Our target is a putative partitioning-associated protein from Gammaproteobacteria, possibly just one domain of it. The site is a helix near the start of the sequence, together with nearby loops and strands.

Here is the target: MITDIDSIGIVTPVAFKEMLATGNVESASIQVSEKGLIIVLQLGASTRILGRSRGGARCFHSVDGAASVLLQHGIYQFNVDVEGWLPRTLTRNKGRSLLGKASDDL

And here is our starting antibody Fv: VH: QVQLQQSGAELSKPGASVKMSCKASGYTFISSSMHWIKQRPGQGLEWIGYIILAIDHIEYNQNFKDKATLTADKSSSTAYMELSSLTSEDSAVYYCARGGDSLEYWGQGTTLTVSS VL: DIQLTQSPSSLAVSAGDNVTMSCKSSQSVFNPRQRKNFFAWYQQKPGQSPKLLIYWASTRASGVPDRFTGSGSGTDFTLTISRVQVEDLAIYYCHQMVKGNTFGGGTKLEIK

Computed backbone of the complex, before any changes:
Amino acid sequence: MITDIDSIGIVTPVAFKEMLATGNVESASIQVSEKGLIIVLQLGASTRILGRSRGGARCFHSVDGAASVLLQHGIYQFNVDVEGWLPRTLTRNKGRSLLGKASDDL
Amino acid sequence: QVQLQQSGAELSKPGASVKMSCKASGYTFISSSMHWIKQRPGQGLEWIGYIILAIDHIEYNQNFKDKATLTADKSSSTAYMELSSLTSEDSAVYYCARGGDSLEYWGQGTTLTVSS
Amino acid sequence: DIQLTQSPSSLAVSAGDNVTMSCKSSQSVFNPRQRKNFFAWYQQKPGQSPKLLIYWASTRASGVPDRFTGSGSGTDFTLTISRVQVEDLAIYYCHQMVKGNTFGGGTKLEIK
């Protein structure tokens, strides 16, 4: 889990797109931070977190949300390291709790 | 329309330096990379390096690390290349090209002649 | 360092012929995460700047006639020109962008 998100460098979406086009993205992964799921990028020799255009790290509430961004940028192979994250499908008990909200089940 | 307008022909002496320019228009300059390519008369294309303007990342062909210096002025949308310690082997046409998925837009080239 | 070897170095054909030229890379130019070959073909006519023909090994650039076809993957790439026309007189260069940037030595196409 990433515990000091502010100590890691941010890459803007514009810079990320250009790093992709020039072959400088070695890997991408979805990881857990104190503020939610983040996209961690290996850009040449450096590690960066995908940021927002207006600054700061981009945080996601779901693996699907983070993966969607990677797919939109044309990245189809990436790692998911979500130890300690609790997705809603794992909190859904037999039709019961708010953590596994059963409103969409029979 | 995307345009890359390069500076005019240069005549230089051995041992001197020269700085040539590539002015970009018709797109957002900082959202792309700028590449530089050398072509000696009757020879193929040789990649010199690029600058990724959004993060000021510069990469050089190893053969040009001690020859070429890439810079840019974002306010004027202009990329520059300086060549140092000129020899006759530096006599060539030099192209700038906008990066992306490939080099779709090229400047017209700057001819450098190094003569004694 | 990735080296690109083009063959043949030159060829001469008649208008209307089909032409095939090869470019071989010393290492794969395939990016498994983006699932693209970072590989392009350029045409340079006498006295002109290079012009992009093909990128991602097989995608034609805007305005390029469909008689230009790129194919191949990994290390072996081919440019095919169907029904060669007189204006196709040029030198053709391959280019990789997966690790640094490298151009091939070129293939000169002459039209009889």

Every structure and binding effect here is predicted by computation, and none is measured. Numbering is sequential along each chain. Antibody residues are marked heavy or light, and the rest are the target's.

At the outset, heavy Ser33 hydrogen-bonds to Glu18, the second heavy loop lies along the helix, and the first light loop reaches Glu26 and Tyr76.

We begin with heavy Ser32→Thr + heavy Gly99→Arg, at two positions that only graze Glu18. The variant scores below the start, which remains the current lead. No reliable pose emerges. Arginine may be too bulky here, but we can't separate the mutations.

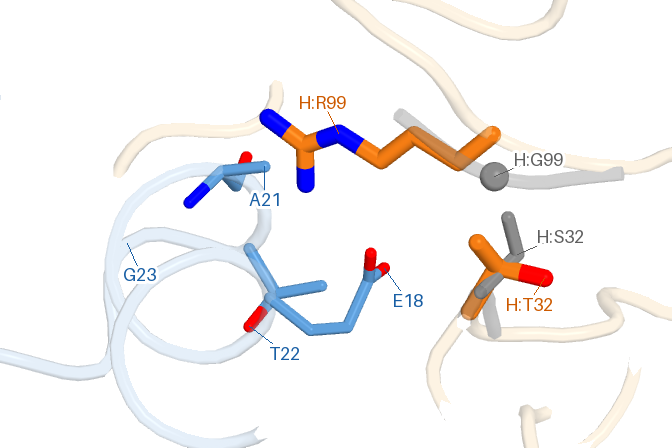
Heavy Ser32→Thr + heavy Gly99→Arg, with old side chains gray, new ones orange, and target Glu18, Ala21, Thr22 and Gly23 blue. In every panel, a dashed line is a polar contact in that particular model; some don't hold up in repeat predictions, and the text doesn't count them.

Round two tries heavy Gly100→Glu + light Pro32→Ile. The glycine brushes Glu18 and Ala21, and the proline brushes Gln77. We get a large predicted loss and an uncertain placement, perhaps because the new carboxylate sits beside acidic Glu18.

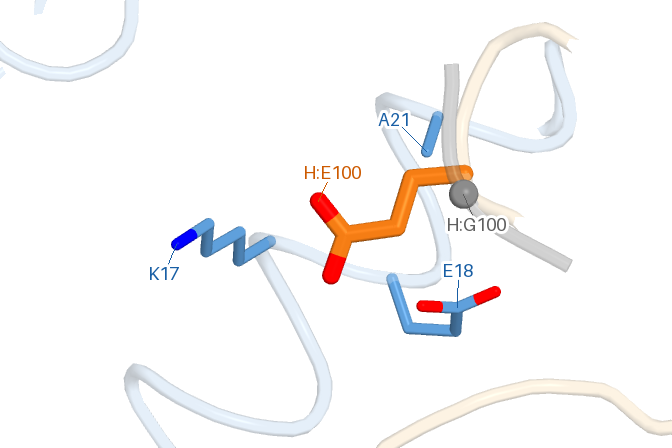
Heavy Gly100→Glu beside Lys17, Glu18 and Ala21.

Next comes heavy Ala54→Ser + light Met97→Ser. The alanine rests on Ala15, while the methionine skims Ala21, Thr22 and Gly23. This scores above the start and becomes the current lead. Heavy Ser54 still meets Ala15 and light Ser97 no longer reaches Ala21, which hardly explains the gain.

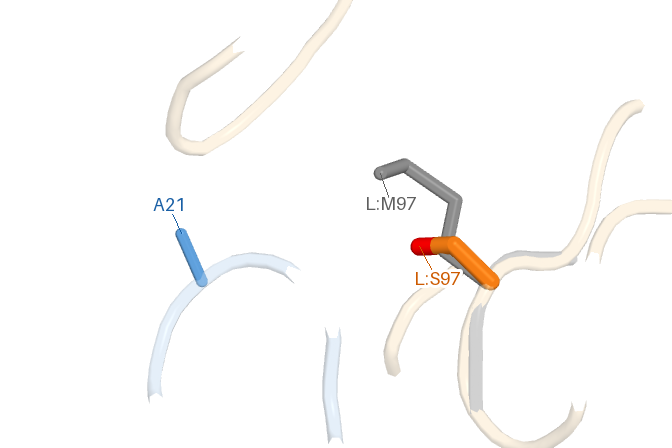
Light Met97→Ser near Ala21.

Round four is heavy Tyr50→His + light Arg35→Phe. The tyrosine lies against Thr22 and hydrogen-bonds to Asn24; the arginine leans on Tyr76. The predicted loss is large. Phenylalanine keeps the Tyr76 contact, but histidine merely grazes Asn24. Its shorter reach is the likelier problem, despite new hydrogen bonds elsewhere.

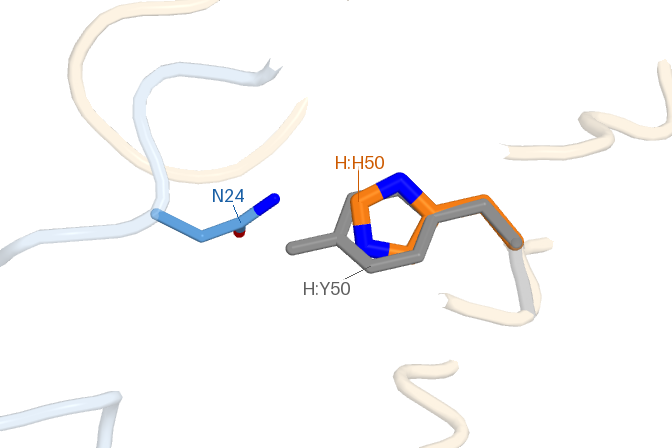
Heavy Tyr50→His beside Asn24.

Now take heavy Ser32→Tyr + heavy Glu59→Leu, where the old residues lightly touch Glu18 and Asn24, respectively. This is a predicted gain, and we keep both. The tyrosine only brushes Glu18 and the leucine has no steady partner, so the contacts leave the reason open.

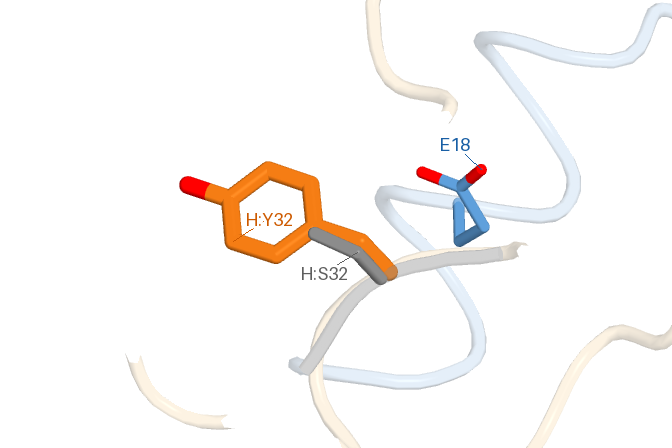
Heavy Ser32→Tyr near Glu18.

Round six makes one mutation, light Arg33→Trp. The arginine hydrogen-bonds to the backbones of Val25, Glu26 and Tyr76, and lies against Glu26 and Gln77. The variant scores far below the current lead. Tryptophan keeps most contacts and adds Ser27, but the Val25 bond goes, and light Phe38 leaves Gly23. Arginine's flexible hydrogen-bond donors probably suit this exposed backbone better than a rigid ring.

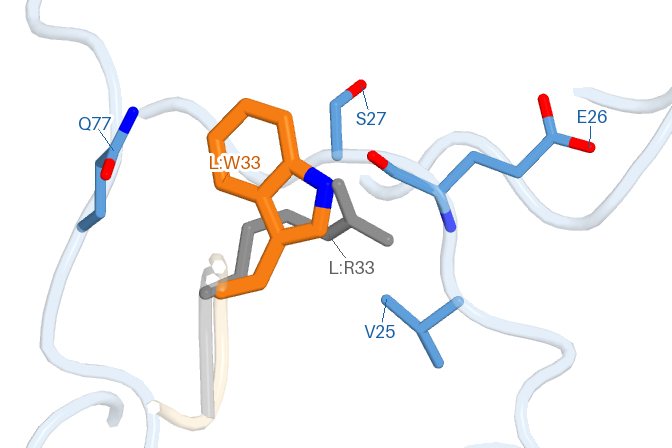
Light Arg33→Trp with Val25, Glu26, Ser27 and Gln77.

In round seven, heavy Ser33→Arg + light Arg33→Gln changes that same arginine and the serine bonded to Glu18. The result is a large predicted loss, with no dependable pose. Plausibly, two anchors are disturbed at once.

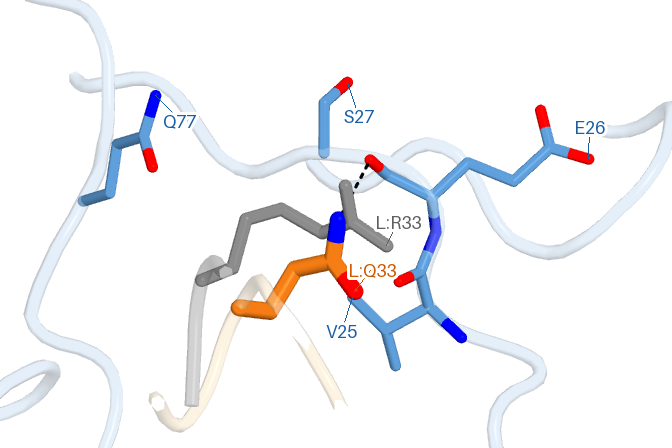
Light Arg33→Gln with Val25, Glu26, Ser27 and Gln77.

What about heavy Ser54→Asn + heavy Gly99→Phe? The serine sits on Ala15, and the glycine just reaches Glu18. This scores far below the current lead. Asparagine retains Ala15 and phenylalanine meets Ala21 and Thr22, but heavy Gly100 loses its backbone bond to Glu18, and heavy Ile52 leaves Thr22. The ring may gain its contacts by displacing its neighbours.

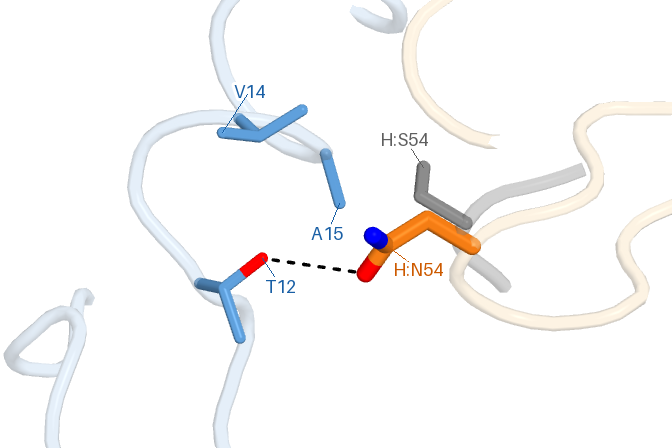
Heavy Ser54→Asn near Thr12, Val14 and Ala15.

Round nine, heavy Gly100→Thr + light Arg35→Gly, replaces the glycine bonded to Glu18 and the arginine against Tyr76. The predicted loss is large and the pose unresolved. A branched side chain may distort the heavy loop, while the light loop gives up its packing.

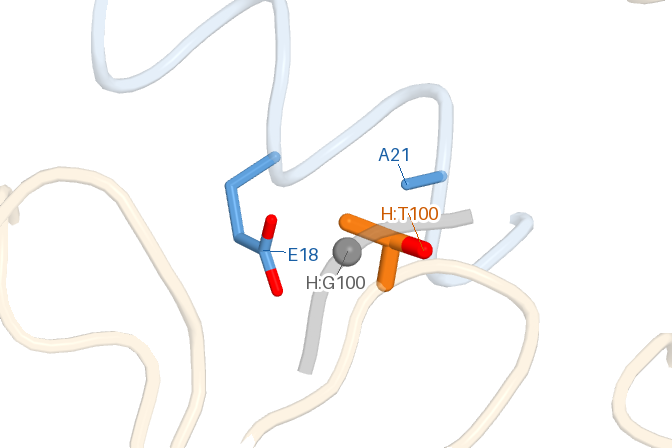
Heavy Gly100→Thr beside Glu18 and Ala21.

Then we have light Arg33→Tyr + light Phe38→Leu. The arginine holds the backbone around Val25 and Glu26, and the phenylalanine covers Gly23. The pair scores far below the current lead and cannot be placed reliably. That fits a preference for arginine, though leucine may contribute.

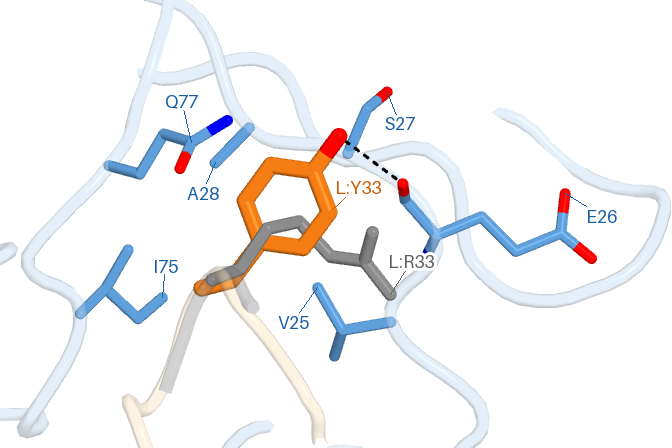
Light Arg33→Tyr near Val25, Glu26, Ile75 and Gln77.

Round eleven revisits the Glu18 bond and the Tyr76 contact with heavy Gly100→Met + light Arg35→Leu. It is a predicted loss. Leucine still meets Tyr76, and methionine lies against Glu18 and Ala21, but the backbone bond disappears and heavy Ile52 leaves Met19. Added packing seems a poor substitute for that bond.

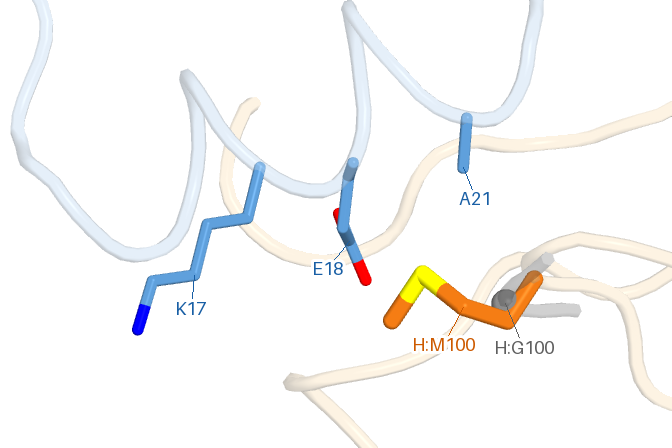
Heavy Gly100→Met with Lys17, Glu18 and Ala21.

Consider heavy Tyr32→Lys + heavy Ser33→His. The tyrosine skims Glu18, while the serine bonds to it through both backbone and side chain. We see a large predicted loss and no trustworthy pose. Histidine, like arginine earlier, may not fit where the small hydroxyl does.

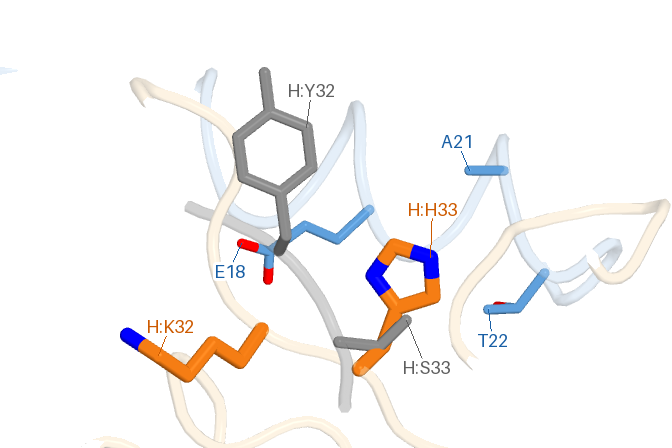
Heavy Tyr32→Lys + heavy Ser33→His near Glu18, Ala21 and Thr22.

Round thirteen is heavy Ser31→Asp, at a position with only glancing contact to Val14 and Glu18. It scores above the current lead and takes its place. Aspartate hydrogen-bonds to Thr12 and nestles against Thr12, Val14 and Ala15. The pose shifts too: heavy Tyr32 settles onto Val14 and Glu18, and heavy Ser54 trades Ala15 for a backbone bond to Arg48, while some other packing on Glu18 is lost. A carboxylate often suits the start of a helix, which may explain the gain.

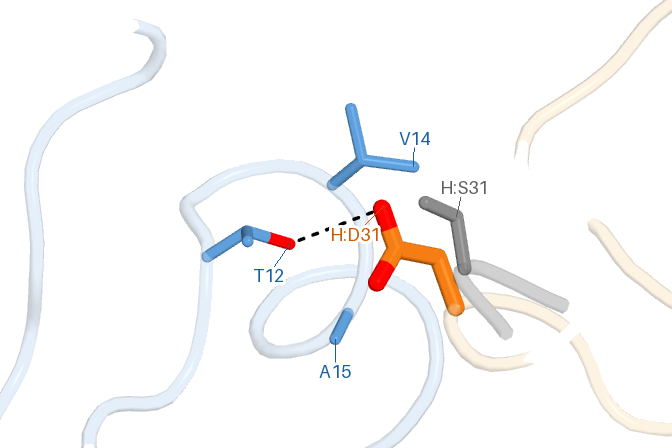
Heavy Ser31→Asp with Thr12, Val14 and Ala15.

On to heavy Gly99→Pro + light Phe38→Thr. The glycine grazes Glu18, and the phenylalanine now rests on Ala21. A large predicted loss follows, with the placement uncertain. Proline may restrict the loop, and threonine may be too small to cover Ala21.

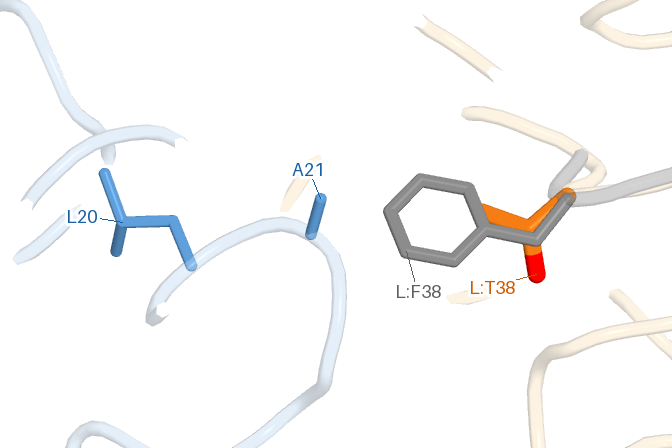
Light Phe38→Thr near Leu20 and Ala21.

Round fifteen combines heavy Tyr32→Lys + heavy Gly100→Ser. The tyrosine lies across Val14 and Glu18, and the glycine bonds to Glu18. This scores far below the current lead. Both replacements make only faint contact, and heavy Ser54 loses its Arg48 bond. The hold on the helix seems to loosen, though either mutation could be responsible.

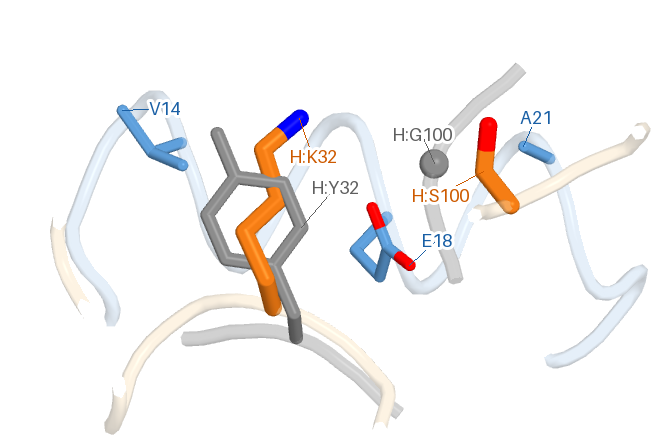
Heavy Tyr32→Lys + heavy Gly100→Ser with Val14, Glu18 and Ala21.

Next is heavy Ile52→Phe + heavy Ser54→Ala. The isoleucine touches Met19 and Thr22, and the serine's backbone bonds to Arg48. We get a predicted gain and carry both forward. Phenylalanine spans Ala15, Glu18 and Met19, alanine keeps the backbone bond, and heavy Ile55 switches its own from Ser46 to Arg48. The broad ring may cover the helix better, but its effect isn't isolated.

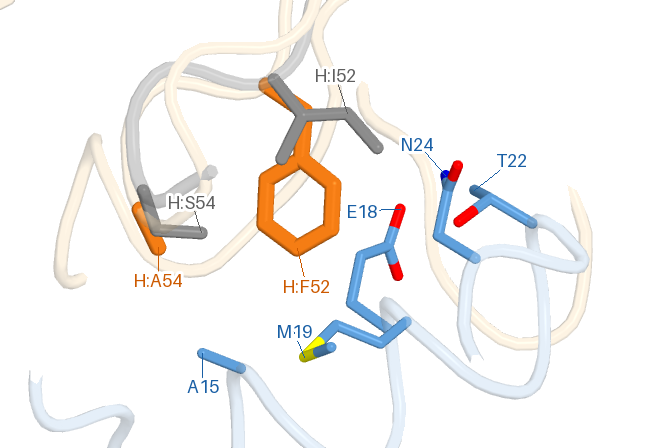
Heavy Ile52→Phe + heavy Ser54→Ala near Ala15, Glu18, Met19 and Thr22.

Round seventeen tries heavy Phe52→Leu + light Arg35→Asn, changing that ring on the helix and an arginine that now only skims Tyr76. It scores below the current lead. Leucine meets Met19, Thr22 and Asn24, asparagine finds no steady partner, and heavy Tyr50 loses its Asn24 bond. A new salt bridge from heavy Asp101 to Lys17 apparently cannot compensate.

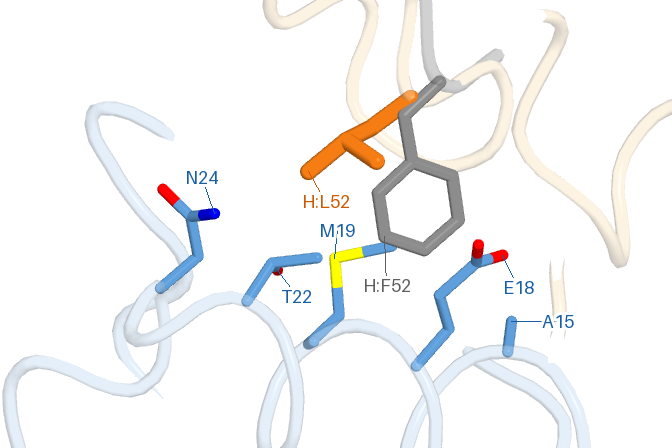
Heavy Phe52→Leu with Ala15, Glu18, Met19, Thr22 and Asn24.

So our best design comes from round sixteen. It scores far above the start, with a confidently predicted interface. It carries heavy Ser31→Asp + heavy Ser32→Tyr + heavy Ile52→Phe + heavy Glu59→Leu + light Met97→Ser, and heavy position 54 is back to alanine.

Here is its sequence: VH: QVQLQQSGAELSKPGASVKMSCKASGYTFIDYSMHWIKQRPGQGLEWIGYIFLAIDHILYNQNFKDKATLTADKSSSTAYMELSSLTSEDSAVYYCARGGDSLEYWGQGTTLTVSS VL: DIQLTQSPSSLAVSAGDNVTMSCKSSQSVFNPRQRKNFFAWYQQKPGQSPKLLIYWASTRASGVPDRFTGSGSGTDFTLTISRVQVEDLAIYYCHQSVKGNTFGGGTKLEIK

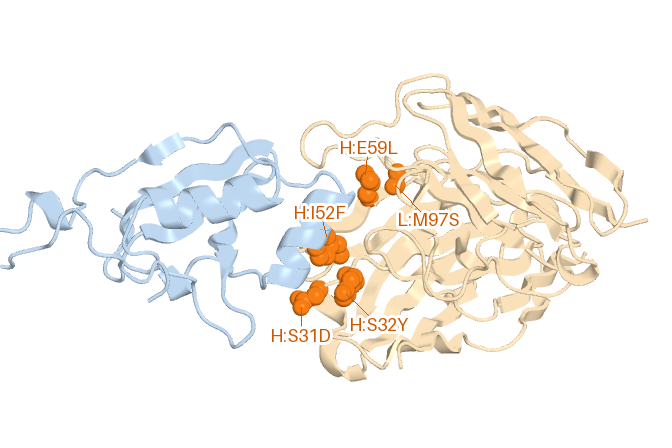
The final complex, with the target pale blue, the antibody pale orange, and side chains that differ from the start as orange spheres.

What, then, does this target want? The predictions favor holding Glu18 between a small hydroxyl residue, heavy Ser33, and the backbone of heavy Gly100. They favor aspartate at heavy 31 beside Thr12, the only gain traced to a single mutation, and aromatic rings at heavy 32, 50 and 52 along the helix. In the final model, heavy Tyr50 and heavy His57 hydrogen-bond to Asn24, while Arg48 takes backbone bonds from heavy 54 and 55 and a salt bridge from heavy Asp56. On the light chain, the preference is for arginine at 33 against the target's backbone, and probably phenylalanine at 38 over Ala21.

The predictions argue against replacing light Arg33. With the caution that the evidence comes from paired mutations, they also argue against enlarging heavy Ser33 or giving up either glycine at heavy 99 and 100.